Researcher: The target is a helix-hairpin-helix domain-containing protein from Desulfovibrio, with this sequence: MAAPLPDVTPLRPGLFRSCGSALTADLHALGITCVGEVRRAEPDALYATLCRLSGPQDICVLDQLRCVVEQARDPACPPEWRDWFWWSRRRKADDVPLLSPVPEDAHAR

The starting binder is a nanobody: QLQLVESGGGLVQAGGSMRLSCAASRNITDYVMGWHRQAPGKQRELVAKIFDEFITYADSVKGRFTISRDNTKNTVYLQMNSLKVEDTAVYYCAAYTALGFEEYWGQGTQVTVSS

Folding the sequences together gives this model.
Amino acid sequence: MAAPLPDVTPLRPGLFRSCGSALTADLHALGITCVGEVRRAEPDALYATLCRLSGPQDICVLDQLRCVVEQARDPACPPEWRDWFWWSRRRKADDVPLLSPVPEDAHAR
Amino acid sequence: QLQLVESGGGLVQAGGSMRLSCAASRNITDYVMGWHRQAPGKQRELVAKIFDEFITYADSVKGRFTISRDNTKNTVYLQMNSLKVEDTAVYYCAAYTALGFEEYWGQGTQVTVSS
Repeated sequence: MAAPLPDVTPLRPGLFRSCGSALTADLHALGITCVGEVRRAEPDALYATLCRLSGPQDICVLDQLRCVVEQARDPACPPEWRDWFWWSRRRKADDVPLLSPVPEDAHAR
Repeated sequence: QLQLVESGGGLVQAGGSMRLSCAASRNITDYVMGWHRQAPGKQRELVAKIFDEFITYADSVKGRFTISRDNTKNTVYLQMNSLKVEDTAVYYCAAYTALGFEEYWGQGTQVTVSS
């Protein structure tokens, strides 16, 4: 079982799969410079923050952020989870049932 | 300083439905809101989380549970359908900031699914 990287490990391109120079620079601009900071970050809120600071981002950046944060939190994650395409497919599956407001149910309200 | 109070838990038959609510003491717009659960003898696990339009579900609940939020009411909901005995747990509401410096938890509400 792989051991987690120390929190103080500097974030650099390629340290995590799916995280090259561009995403590393985005993380640095958000104030995230080491593995410990990646581990505790919330990727969905990071994406929203990046969009506010730098203008609209391709939605694949959300998938990449989710991917990198998961790799930092679980160094033994499945190999397919290190590929941001897996996270893109998961996001698309999750989004379909959730575009509605609070769902009506048989006993609520 | 952010207080979270869950409600709506209780006993329900397998196959039934239940809706949990989490009331926050102040504005939650900038927080990732989530539901976690802890079954007896198990580690706490993420069930669902929501920020803006972005939602994530645990695989075990996908298609059966729906998270939603109403920022004007500072409230997060978890609609649970097609409940199974393995969904029995204490359910906790949680709030996180983007960089993880703030993390808040409710006291939990028991959900018991009987066969």

Where does it sit?

Modeller: On a largely helical, highly charged surface. Numbering each chain sequentially, binder V32, K49, Y96 and A98 surround target E42, while binder F51 and F54 lie against the helix carrying target D44. All structures and binding effects here are computed, not measured.

Researcher: Call the best design so far the template. Say whether the first round's binder replacements, T29I and D52E, raise binding.

Modeller: They are predicted to, and both enter the template. In CDR2, D52 only grazes target A48, whereas the longer glutamate forms a salt bridge with target R52. Position 29 in CDR1 has no steady contact either way. The pose shifts, and binder F54 loses target I59. The bridge plausibly explains the gain, but neither replacement is isolated.

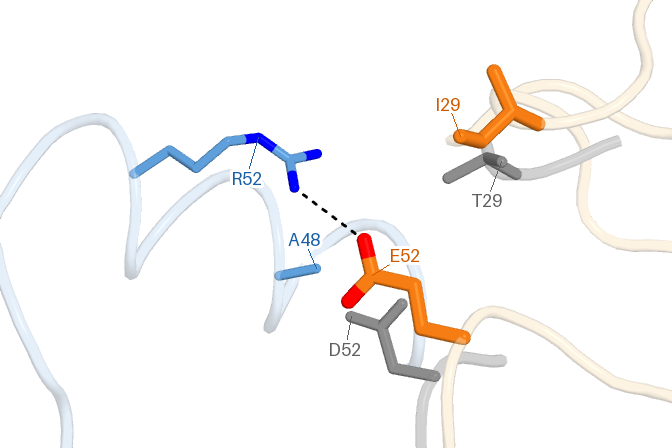
D52E and T29I with target A48 and R52, showing old side chains in gray, new ones in orange and target residues in blue. Only one of the repeated predictions is pictured each time, with dashes for its possible hydrogen bonds; the text goes by what most predictions agree on, which may be fewer bonds.

Researcher: Where does A98V stand relative to the template?

Modeller: Far behind in the prediction. This CDR3 alanine rests on target A45 and shares a backbone-to-backbone hydrogen bond with target E42. Valine gives no reliable pose, perhaps because its branch crowds that close approach.

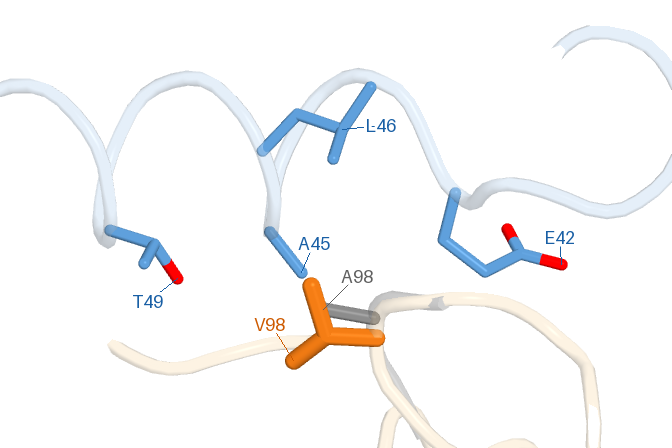
A98V with target E42, A45, L46 and T49.

Researcher: Rate V32R with T56Y.

Modeller: Very harmful to binding, the prediction suggests. V32 in CDR1 leans on target E42, and T56 in CDR2 just brushes target D44 and R66. No dependable pose emerges, and either larger side chain could be responsible.

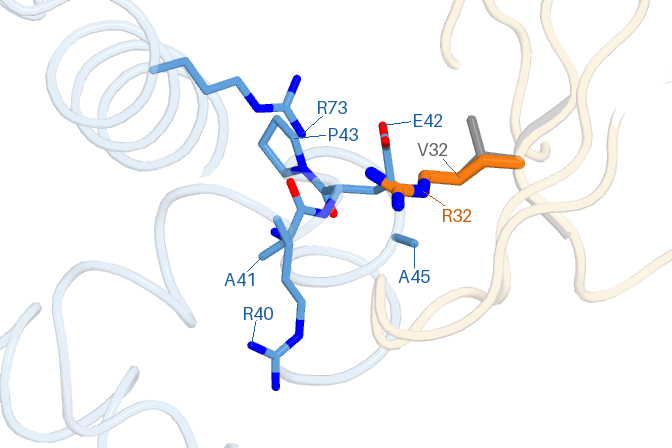
V32R laid onto the earlier pose, with target R40, E42 and R73.

Researcher: How does A98W with L99Y fare?

Modeller: Far worse, as modelled. In the template, A98 meets target E42 and A45, while L99 touches target I32 and makes a backbone hydrogen bond to target R40. The variant cannot be placed with confidence, suggesting too little room for the rings.

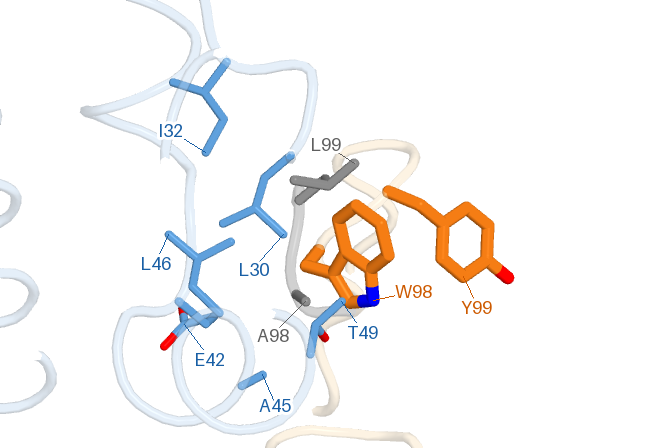
A98W and L99Y over the earlier pose, with target I32, E42 and A45.

Researcher: Does L99D disrupt association?

Modeller: Yes, severe disruption is predicted, with no trustworthy pose. Leucine offers target I32 a nonpolar partner, and a short, charged aspartate is probably costly to bury there.

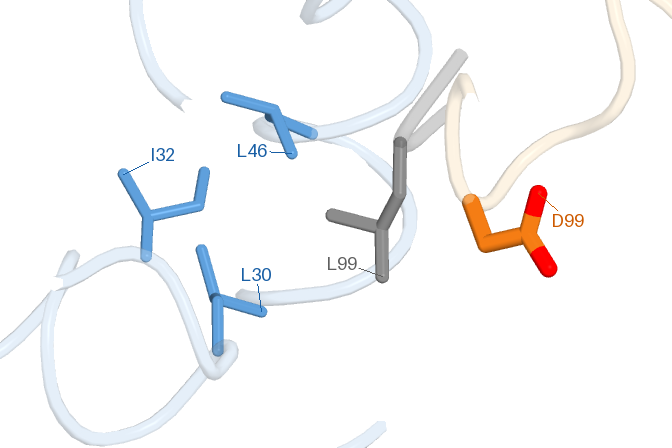
L99D over the earlier pose, with target L30, I32 and L46.

Researcher: Is F54Y an improvement?

Modeller: No; predicted binding is about the same, so F54 stays. Although the pose shifts, either ring at this CDR2 position lies against target D44, Y47 and L62. The hydroxyl seems to add nothing.

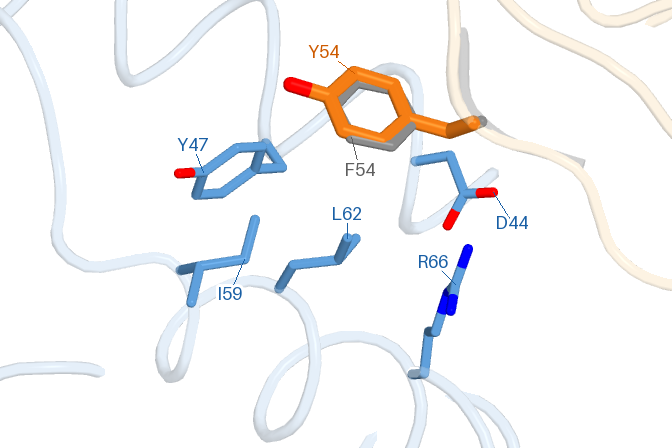
F54Y with target D44, Y47 and L62.

Researcher: Say whether Y96R raises binding.

Modeller: It does, by a large predicted margin, and R96 joins the template. The CDR3 tyrosine simply rests against target E42. Arginine keeps that contact, adds a salt bridge to it, and hydrogen-bonds to the backbone of target R40. These gains apparently outweigh the nearby like charge of target R73.

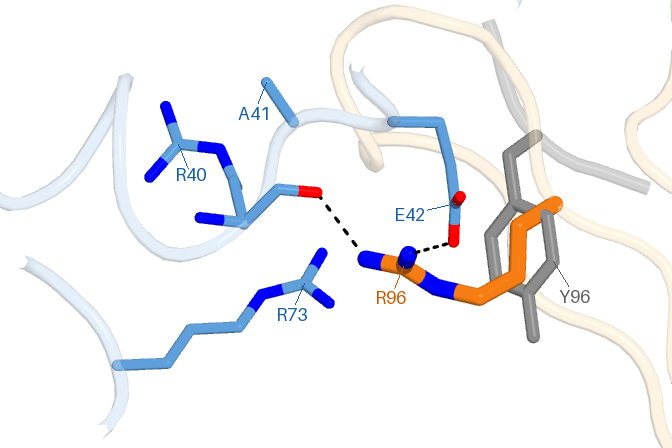
Y96R with target R40, E42 and R73.

Researcher: Where does A98M stand against this new template?

Modeller: Far behind, as computed. Methionine keeps alanine's backbone bond and packing, and also reaches target L46 and T49. The contacts don't explain the loss, though strain from fitting a longer side chain might.

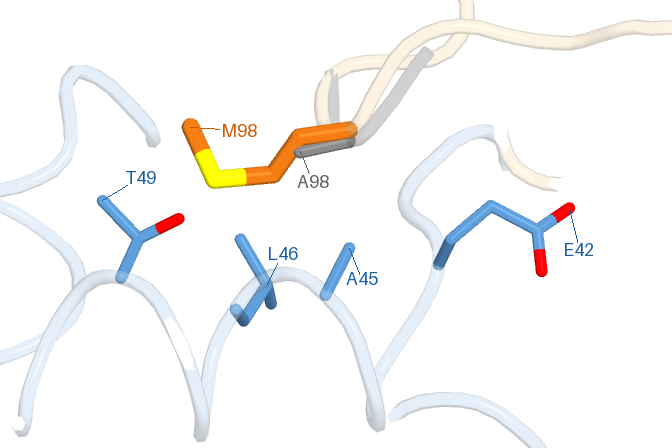
A98M with target E42, A45, L46 and T49.

Researcher: How would you rate K49Y?

Modeller: It is expected to be very harmful. K49 in CDR2 forms a salt bridge with target E42, despite lying near target R73. Tyrosine trades that charge for a bulky ring, and either change could explain why no convincing pose remains.

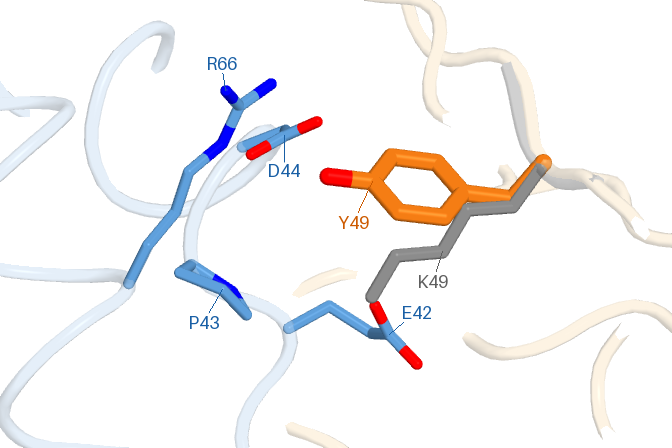
K49Y over the earlier pose, with target E42, P43 and D44.

Researcher: Briefly, how does A98N with L99Y fare?

Modeller: Much worse in the prediction. Alanine against target A45 and leucine against target I32 both give way to larger, more polar residues, and the binder's placement becomes uncertain. This round cannot separate their effects.

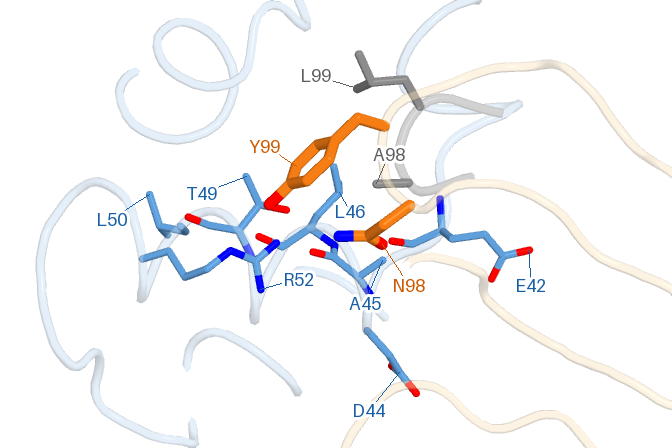
A98N and L99Y over the earlier pose, with target E42, A45 and L46.

Researcher: Does F54R with A98T disrupt association?

Modeller: Yes, modelled association suffers greatly. R54 keeps target D44 and Y47 but loses the nonpolar target L62. T98 retains alanine's contacts and adds target L46. Lost packing at one position or crowding at the other could be the cause.

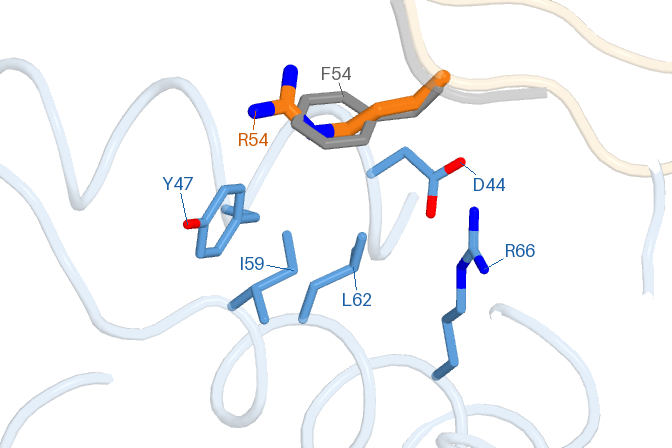
F54R with target D44, Y47 and L62.

Researcher: Does R96Y with E103Q improve binding?

Modeller: No, it is a predicted regression. Tyrosine still touches target E42 but gives up arginine's salt bridge and hydrogen bond. Position 103 in CDR3 has no steady contact in either form. The pose shifts: binder Y57 and D59 lose their bonds to target R90, and binder K62 its packing against target D94, while contacts form with target P97 and L98. Given the earlier Y96R round, the reversal is the likelier cause.

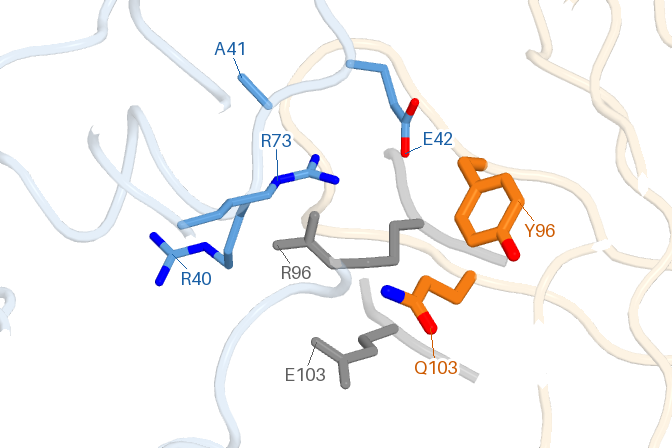
R96Y and E103Q with target R40, E42 and R73.

Researcher: Say whether F54Y raises binding now that the template carries R96.

Modeller: It doesn't; computed binding is essentially flat, and the template keeps F54. Both rings again meet target D44, Y47 and L62.

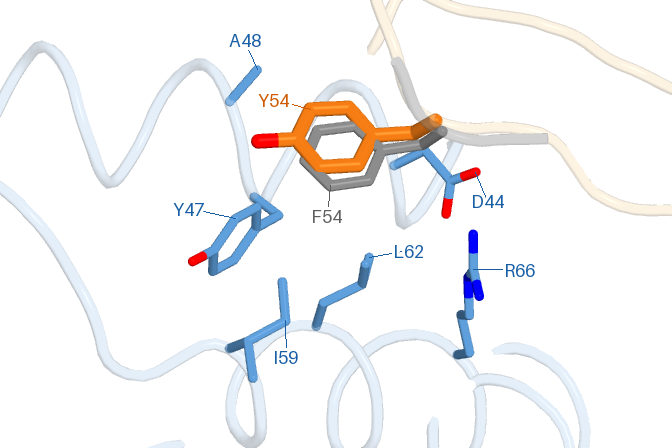
F54Y with target D44, Y47, A48 and L62.

Researcher: Where does E52W stand?

Modeller: Far behind the template, by prediction. The salt bridge to target R52 disappears, the pose shifts, and tryptophan lies against A108 and R109 at the end of the target's chain. That packing seems a poor substitute for the charge pair.

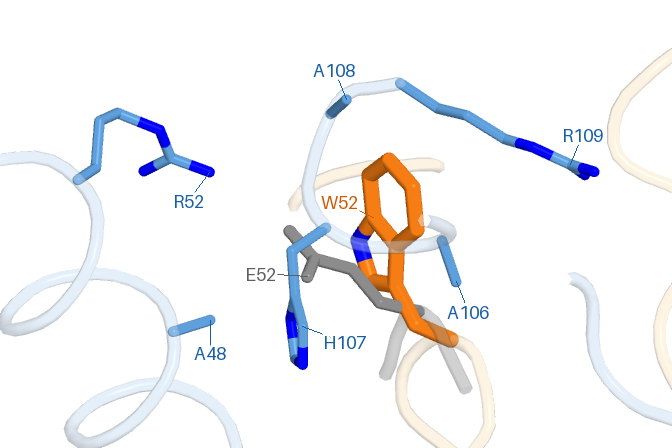
E52W with target R52, A108 and R109.

Researcher: Rate Y57E together with A98N.

Modeller: Very harmful, as modelled. In the template, Y57 in CDR2 makes a backbone hydrogen bond to target R90, as A98 does to target E42. The variant has no reliable pose. Enlarging position 98 may be enough to explain that, but Y57E could contribute.

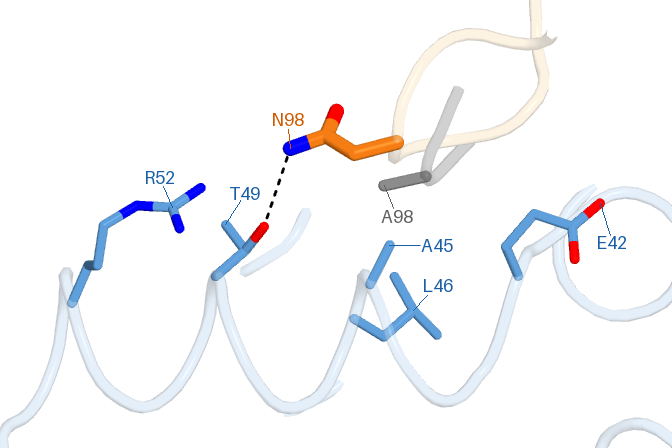
A98N with target E42, A45, L46 and T49.

Researcher: How does T97Y fare?

Modeller: It is predicted to fare far worse. T97 only skims target E42, so its contacts don't explain why tyrosine leaves no credible pose. The ring might distort CDR3 between binder R96 and A98.

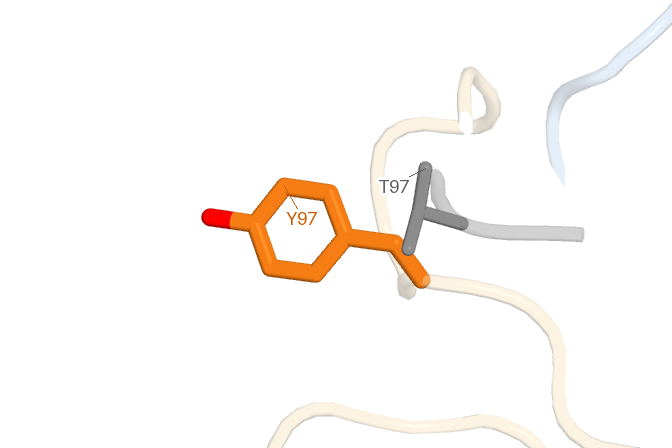
T97Y, with no target residue close enough to draw.

Researcher: Does F54Y with A98F disrupt association?

Modeller: Yes, heavily, in the prediction. Both positions leave their old partners as the pose shifts. Y54 meets target P78 and W81 and hydrogen-bonds to target W86, while F98 lies against target W81, W86, W87 and R90. Binder F51 also loses target D44. Since F54Y alone is neutral, A98F is the probable cause.

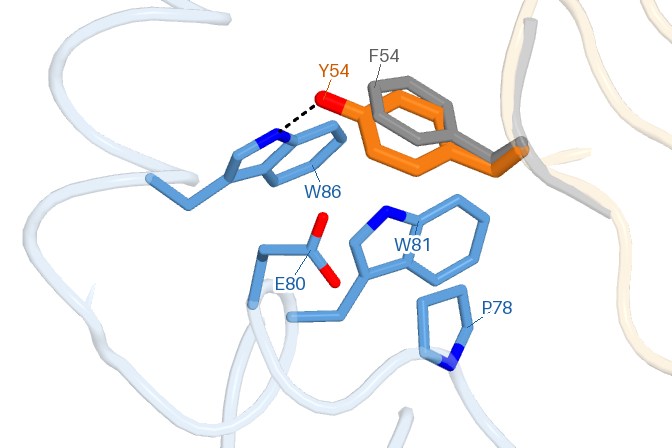
F54Y with target P78, W81 and W86, the old binder laid onto the new pose.

Researcher: Does F54W represent an improvement?

Modeller: No, a computed regression. Tryptophan keeps target D44 and L62 but exchanges target Y47 for I59, and binder E52 loses its bridge to target R52. The larger ring may displace the neighbouring part of CDR2.

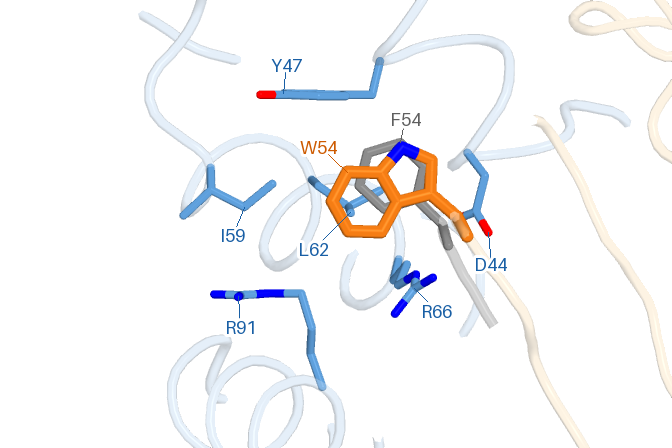
F54W with target D44, Y47, I59 and L62.

Researcher: Say whether R96L raises binding.

Modeller: It doesn't; it lowers predicted binding sharply. Leucine still touches target E42, but loses the salt bridge and the hydrogen bond to target R40. Binder K62 also stops packing against target D94. As with tyrosine, packing alone appears unable to match arginine's polar bonds.

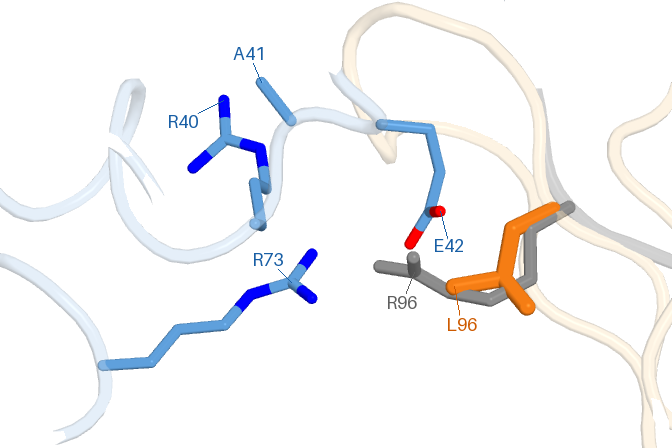
R96L with target R40, E42 and R73.

Researcher: Which design comes out best overall?

Modeller: The one carrying T29I, D52E and Y96R, predicted to bind far better than the start, with a confidently modelled interface: QLQLVESGGGLVQAGGSMRLSCAASRNIIDYVMGWHRQAPGKQRELVAKIFEEFITYADSVKGRFTISRDNTKNTVYLQMNSLKVEDTAVYYCAARTALGFEEYWGQGTQVTVSS

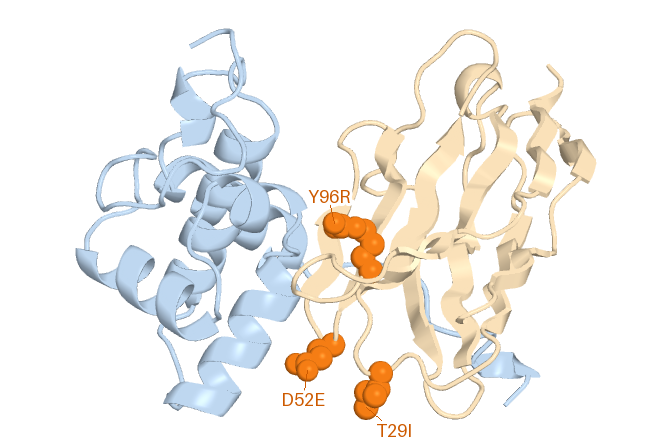
The final complex, with the target pale blue, the binder pale orange and the side chains that differ from the start as orange spheres.

Researcher: What does this target want from a binder?

Modeller: The predictions favor positive charge around target E42, supplied by binder K49 and R96, with arginine at 96 the clearest single gain. They also favor glutamate at binder 52, facing target R52, although its benefit is never separated from T29I.

For packing, they favor alanine at binder 98, where the two backbones meet, a nonpolar leucine at 99, and phenylalanine or tyrosine at 54 over tryptophan. Binder F51 and F101 add packing, and framework D59 and K62 form salt bridges with target R90 and D94, but these positions are never varied.

What the predictions disfavor is removing the charges at binder 49, 52 or 96, putting aspartate at 99, or adding bulk at 97 or 98. Every variant with a larger residue at 98 is predicted to bind far worse, even when it touches more of the target.